# Mutating a minibinder against an Acinetobacter DUF2218 domain-containing protein

Target sequence: MRTLQFTANCENHSNSHNHGENVCYVTQEYVTTLLLKQLSQYGFKAETTHSDEDLAVSVENHPIGLGVNCHLNDQGVLTCEISAHADEEQAWFKKIATQSMIKQLANAVENTLKEDDAFSGFEWKV

Starting binder, 94 residues: SKSFEEIMKELKEMFNYALEEIRKGYLLLEDFELFLEQMLKKIEENMEQLKGRESGIIEFEEYAKEAMKKEGLSESDLIEIFRRLRRMARRIAN

Predicted complex (target, then binder):
Amino acid sequence: MRTLQFTANCENHSNSHNHGENVCYVTQEYVTTLLLKQLSQYGFKAETTHSDEDLAVSVENHPIGLGVNCHLNDQGVLTCEISAHADEEQAWFKKIATQSMIKQLANAVENTLKEDDAFSGFEWKV
Amino acid sequence: SKSFEEIMKELKEMFNYALEEIRKGYLLLEDFELFLEQMLKKIEENMEQLKGRESGIIEFEEYAKEAMKKEGLSESDLIEIFRRLRRMARRIAN
């Protein structure tokens, strides 16, 4: 499991006509929508789930289930947590392959987000 | 403890799984190398059960090289791993 932490470059301007109210257009929905549109260029298929923070991610002709959880906290800090739905009792060598797929999805997420000017301050949490 | 035959079966299973994942593009080459390093550690952990059976390790090396060639990978991509495998075979022979 790997977590990318980053921040939105939210601007203090009233684009919403709410009379001086500061509105950040970057939300967790903005992030999940961006990933839904762009992960396919890296060979991943993202789909919405029952949670508005979670994306289900799959790879064509591979049984692995992957996931990305996107969360915006009260301090304006965004996180994308990359995970896999793997049998914890699987053979240790299959765990290495699972971690490799997590790494590949993590790189795809990072590259997607870095191409959008809305984000900065990227840091991988251990 | 595991028998020689069980160890060799497990080595083939591990290698074939990783190679298939490489073929499909689901495993990075760097992680295949990590996989093979862990495989070498398994051989090292079982040196007593392998003692005197170095021909099995040599046979596995030849199998692995042929399987990699079939998928368009060469031993030069993983030359340090195969050097270590040869050193282990010599240790098993002694």

The site on this DUF2218 protein combines a hydrophobic helical patch (W92, F93, I96, A97), a polar stretch (S100, K103, Q104) and a loop carrying H62. The binder faces it with two helices and their connecting loop. Every verdict on binding comes from a prediction, and the structures too are computed rather than measured.

Each trial mutates the template, the best binder so far. Binder residues discussed here are all numbered below 50, and target residues above 50.

## Trial 1

Binder E21, in helix 1, hydrogen-bonds to target H62. What does E21K do?

Prediction: It underperforms the template in silico and cannot be placed reliably on the target. The histidine probably favors an acidic partner over a positive one.

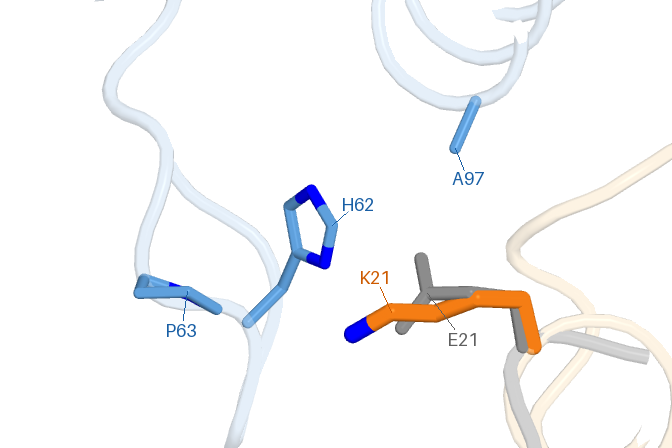
E21K near target H62, P63 and A97, with the old side chain gray, the new one orange and target residues blue. Throughout, dashed lines are the polar contacts of just the one model drawn; the text goes by what most predictions agree on, which may be fewer bonds.

## Trial 2

Y17, in helix 1, lies against target F93, K94 and A97. How does Y17I fare?

Prediction: It performs about the same, and the template stays. I17 makes no lasting contact, and the M14–F93 packing and E21–H62 hydrogen bond disappear. The contacts do not explain why this costs so little.

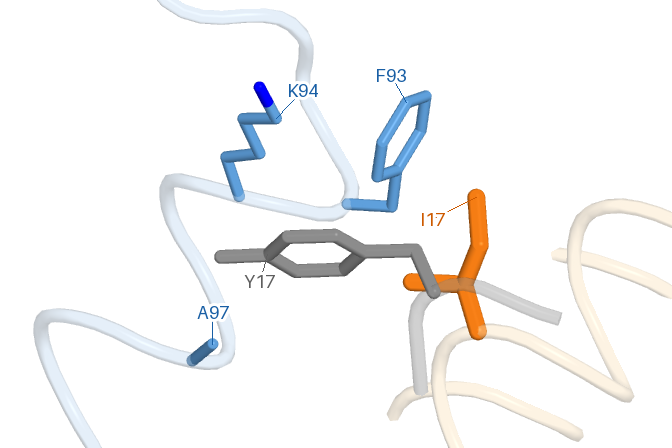
Y17I beside target F93, K94 and A97.

## Trial 3

Q38, in helix 2, rests on target W92 and I96. What follows from Q38E?

Prediction: The variant roughly ties with the template and is not kept. Glutamate touches the same residues, suggesting that its similar shape matters more here than its charge.

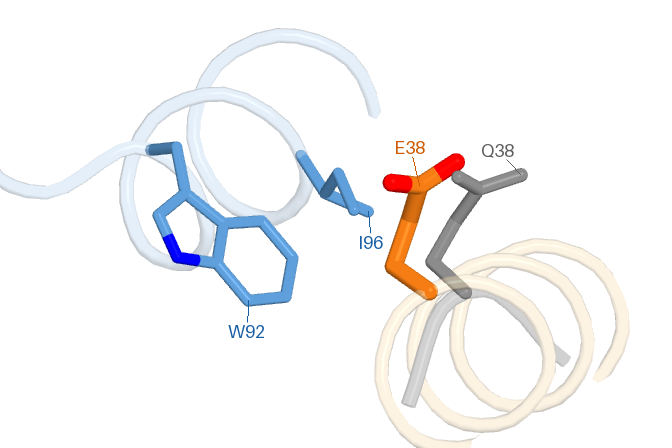
Q38E with target W92 and I96.

## Trial 4

Loop residue L28 touches target K103 and Q104, and its backbone hydrogen-bonds to S100. D31, in helix 2, hydrogen-bonds to S100 and forms a salt bridge with K103. How does L28N+D31T compare?

Prediction: The pair underperforms in silico, leaving the binding geometry uncertain. Losing leucine's packing or aspartate's charge could be responsible; this trial cannot separate them.

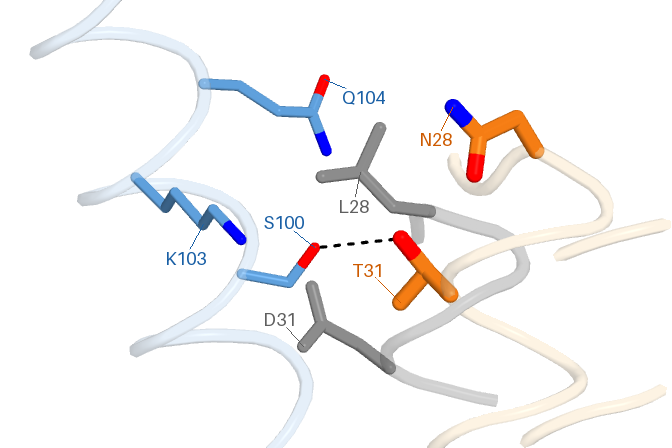
L28N+D31T near target S100, K103 and Q104.

## Trial 5

In helix 2, E30 forms a salt bridge with target K103, and K42 leans on W92. What is the effect of E30W+K42I?

Prediction: In silico it underperforms by a wide margin, and no dependable complex emerges. Tryptophan cannot replace the salt bridge, a plausible cause, though either mutation may contribute.

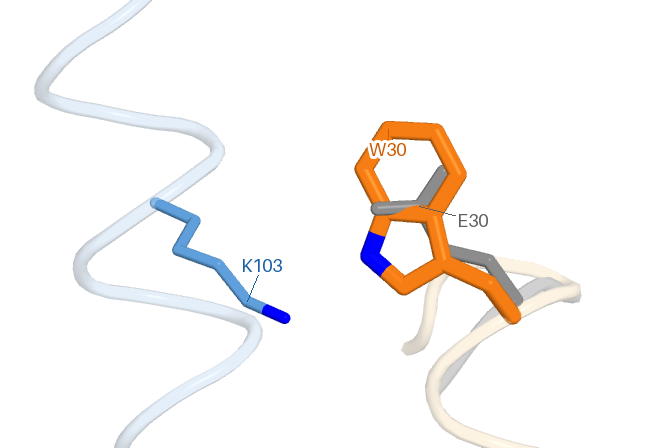
E30W beside target K103.

## Trial 6

The carboxylate of D31 engages both target S100 and K103. What happens with D31Q alone?

Prediction: It greatly underperforms in silico, with no trustworthy placement. Glutamine is longer and neutral, so it probably fits poorly against S100 while giving up the salt bridge.

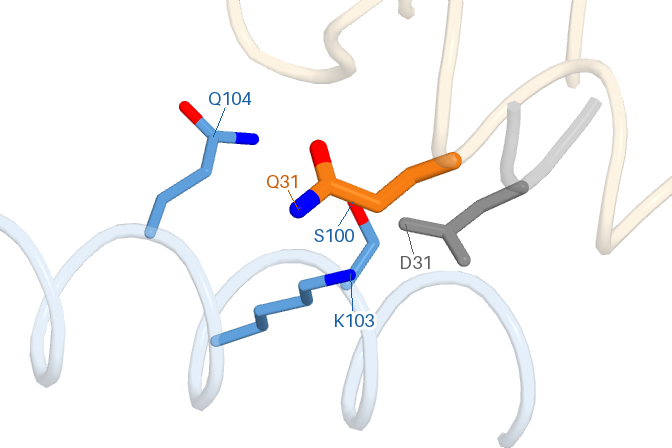
D31Q with target S100, K103 and Q104.

## Trial 7

D31L puts a hydrophobic side chain where aspartate meets target S100 and K103. How does it rank?

Prediction: Leucine underperforms heavily in silico, and its contacts cannot be assigned with confidence. Although branched like aspartate, its side chain offers neither hydrogen bonding nor charge, which this spot appears to need.

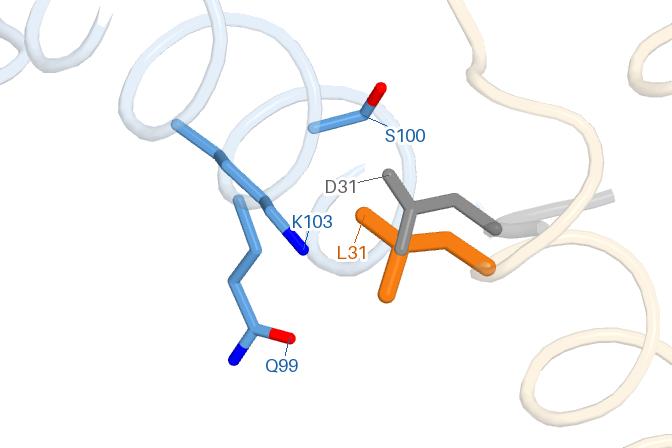
D31L near target Q99, S100 and K103.

## Trial 8

M14, in helix 1, sits against target W92 and F93. What comes of M14A?

Prediction: It outperforms in silico and becomes the template. A14 still touches both rings. Binder E10 gains a hydrogen bond to W92, E13 reaches F93 and F35 reaches W92, while L27 leaves A97. The smaller side chain probably lets the helix settle closer to the aromatic pair.

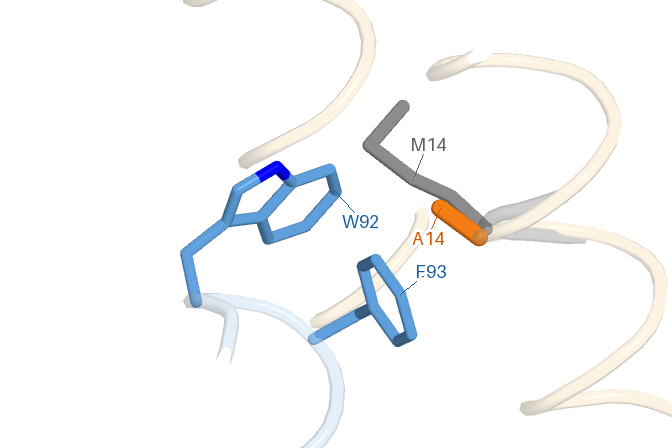
M14A beside target W92 and F93.

## Trial 9

E10, in helix 1, now hydrogen-bonds to target W92. How does E10L fare?

Prediction: This variant underperforms the M14A template in silico. Leucine finds no stable contact, suggesting that the position is better placed to accept a hydrogen bond from tryptophan than to cover its ring.

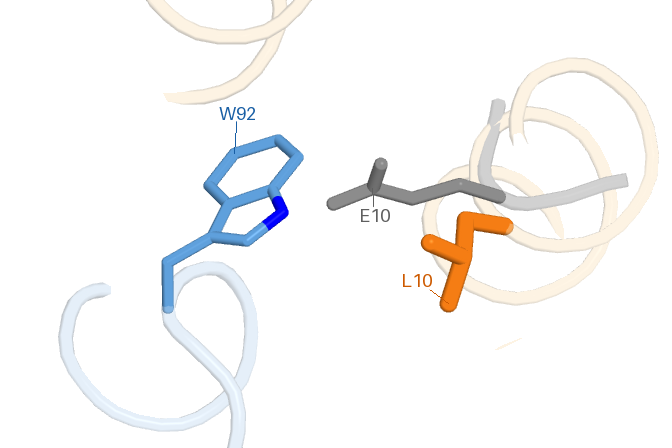
E10L with target W92.

## Trial 10

In helix 2, L34 only grazes target I96, as M39 does W92. What does L34F+M39I do?

Prediction: Performance is about level, so neither mutation is carried forward. F34 makes fuller contact with I96, while I39 still just brushes W92. The added packing seems to count for little, unless the two mutations offset each other.

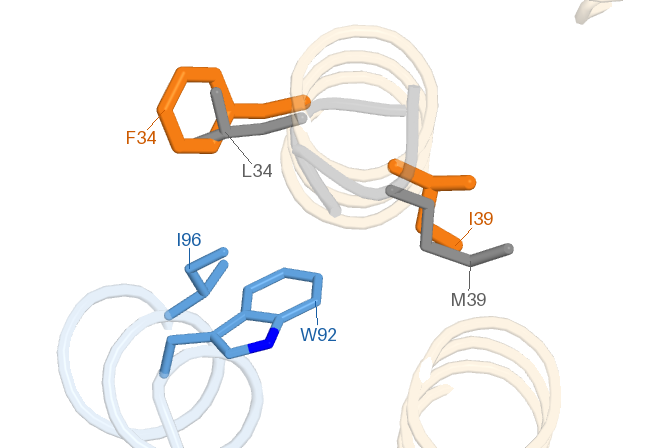
L34F+M39I near target W92 and I96.

## Trial 11

In helix 1, E13 touches target F93 and E21 hydrogen-bonds to H62. Where does E13Q+E21R stand?

Prediction: It underperforms in silico. Q13 loses its hold on F93, yet R21 bonds to and lies against H62, and L27–A97 and D31–K103 packing appears. Contacts alone do not explain the decline. Positive charge at 21 may be unwelcome, as with E21K, but E13Q could also be responsible.

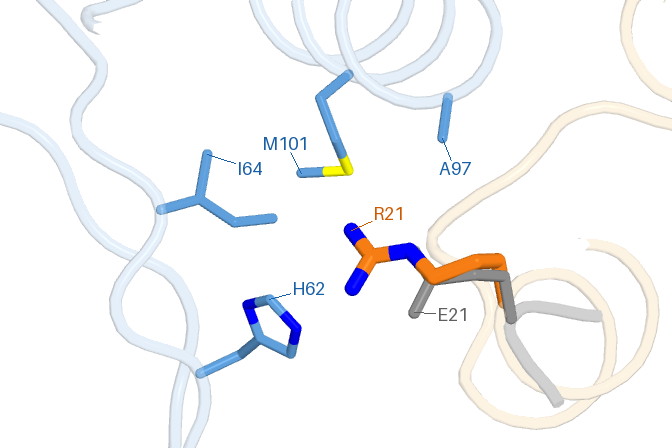
E21R among target H62, I64, A97 and M101.

## Trial 12

E30 pairs its negative charge with target K103. What is the result of E30L?

Prediction: The mutant underperforms sharply in silico. L30 has no persistent target contact. The lost salt bridge is the likely cause, which also fits the result for E30W+K42I.

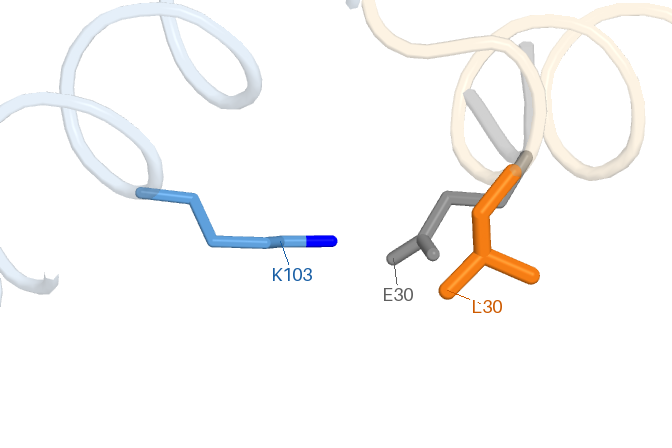
E30L beside target K103.

## Trial 13

F35, in helix 2, meets target W92, F93 and I96. How does F35M compare?

Prediction: By a large margin it outperforms in silico, and it joins M14A in the template. M35 contacts F93, I96 and A97. Binder L27 returns to A97 and L34 settles on I96, while Q38 leaves I96. Removing a bulky, rigid ring probably lets the surrounding surfaces fit better.

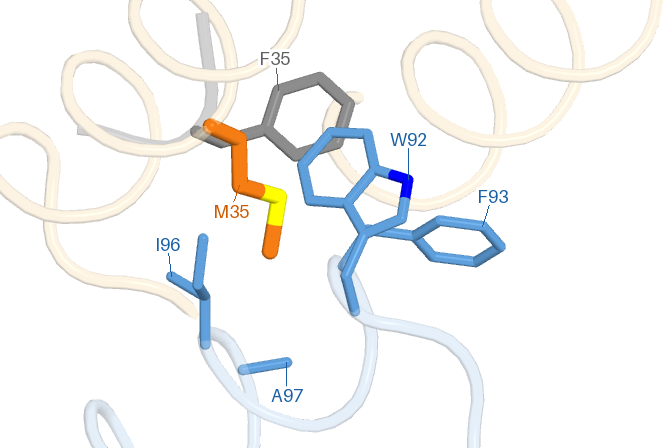
F35M among target W92, F93, I96 and A97.

## Trial 14

Loop residue Y26 touches target V59, H62 and M101, hydrogen-bonds to the E60 backbone, and uses its own backbone to bond to Q104. K42 rests on W92. What does Y26V+K42L do?

Prediction: The pair outperforms in silico, and both mutations enter the template. V26 keeps H62, M101 and the bond to Q104, while L42 has no consistent contact. M35 gains W92, and E13 loses F93. Tyrosine's longer reach appears dispensable, but the contacts do not clearly explain the gain, and neither mutation can be credited alone.

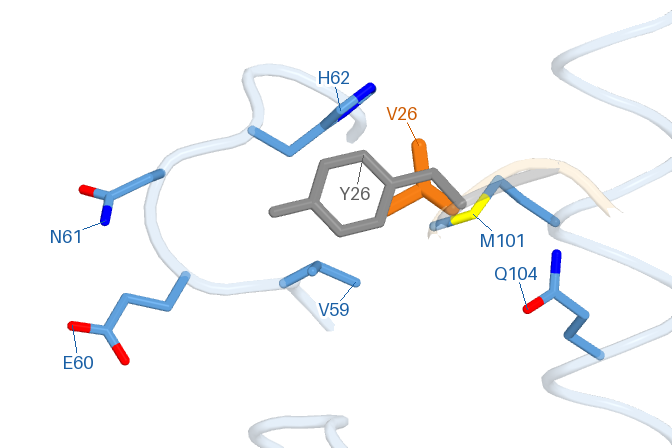
Y26V with target V59, E60, N61, H62, M101 and Q104.

## Trial 15

L28 lies against target K103 and Q104, with its backbone bonded to S100. What follows from L28K?

Prediction: It underperforms severely in silico. K28 retains only the Q104 contact. Repulsion from K103 may shift the loop and break the backbone hydrogen bond.

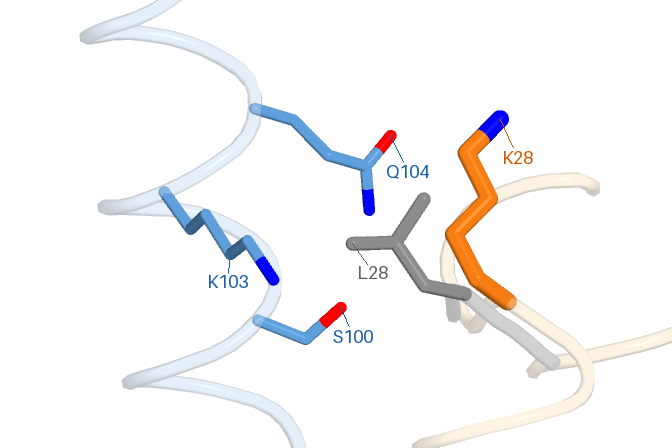
L28K near target S100, K103 and Q104.

## Trial 16

M35 now spans target W92, F93, I96 and A97. How does M35A fare?

Prediction: It roughly matches the template, which keeps methionine. A35 only skims W92 and I96, and binder Y17 loses A97. This suggests that F35M helps more by removing the ring than by adding methionine's contacts.

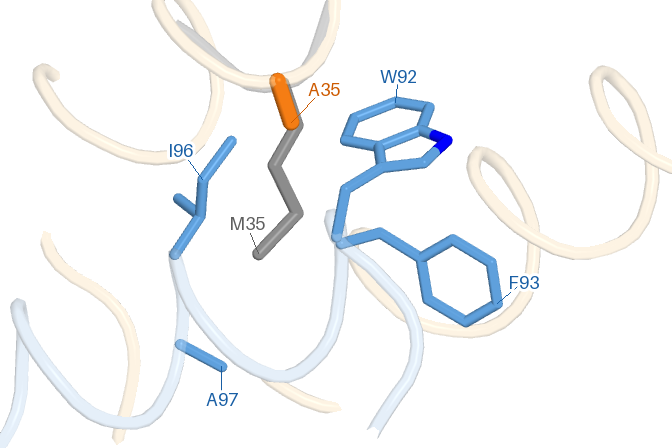
M35A among target W92, F93, I96 and A97.

## Trial 17

D31 still hydrogen-bonds to target S100 and pairs with K103. What happens when D31E lengthens it by one methylene group?

Prediction: Glutamate underperforms in silico. It keeps the S100 bond and touches I96, but the salt bridge is gone. The longer side chain probably carries the charge out of position.

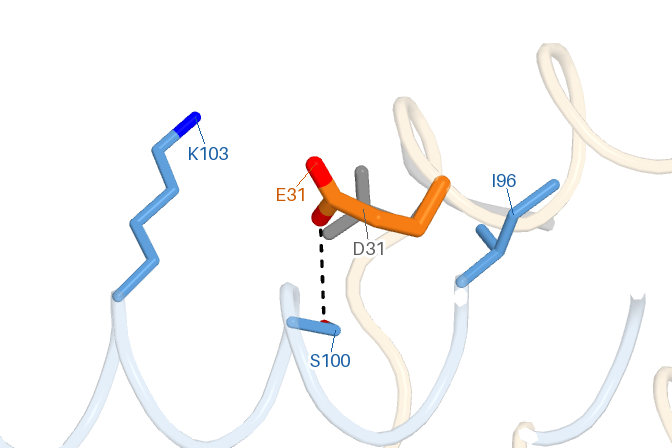
D31E beside target I96, S100 and K103.

## The resulting design

The best design carries M14A+Y26V+F35M+K42L. It far outperforms the start in silico, and its interface is predicted with confidence.

Final sequence: SKSFEEIMKELKEAFNYALEEIRKGVLLLEDFELMLEQMLKLIEENMEQLKGRESGIIEFEEYAKEAMKKEGLSESDLIEIFRRLRRMARRIAN

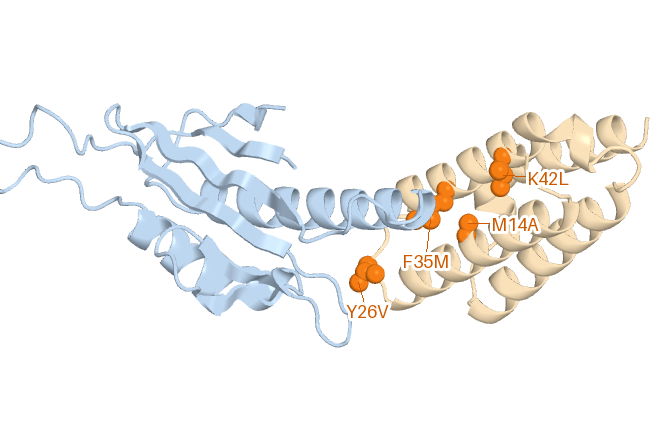
The whole final complex, with the target pale blue, the binder pale orange and the side chains that differ from the start as orange spheres.

## What this target wants

The predictions favor acidic side chains at binder positions 30 and 31, facing target K103. Aspartate is preferred at 31, where it also bonds to S100. Leucine suits 28, and the backbones of 26 and 28 tie the loop to Q104 and S100. Glutamates at 10 and 21 supply hydrogen bonds to W92 and H62.

Against the target's hydrophobic patch, the predictions favor modest nonpolar side chains: alanine at 14, and methionine or alanine at 35. Valine at 26 and leucine at 42 are supported only as a pair. Positions 17, 34, 38 and 39 tolerate the mutations tried.

The changes to avoid, according to these predictions, are removing the acids at 10, 30 or 31, lengthening 31, placing lysine at 21 or 28, and crowding the patch with methionine at 14 or phenylalanine at 35.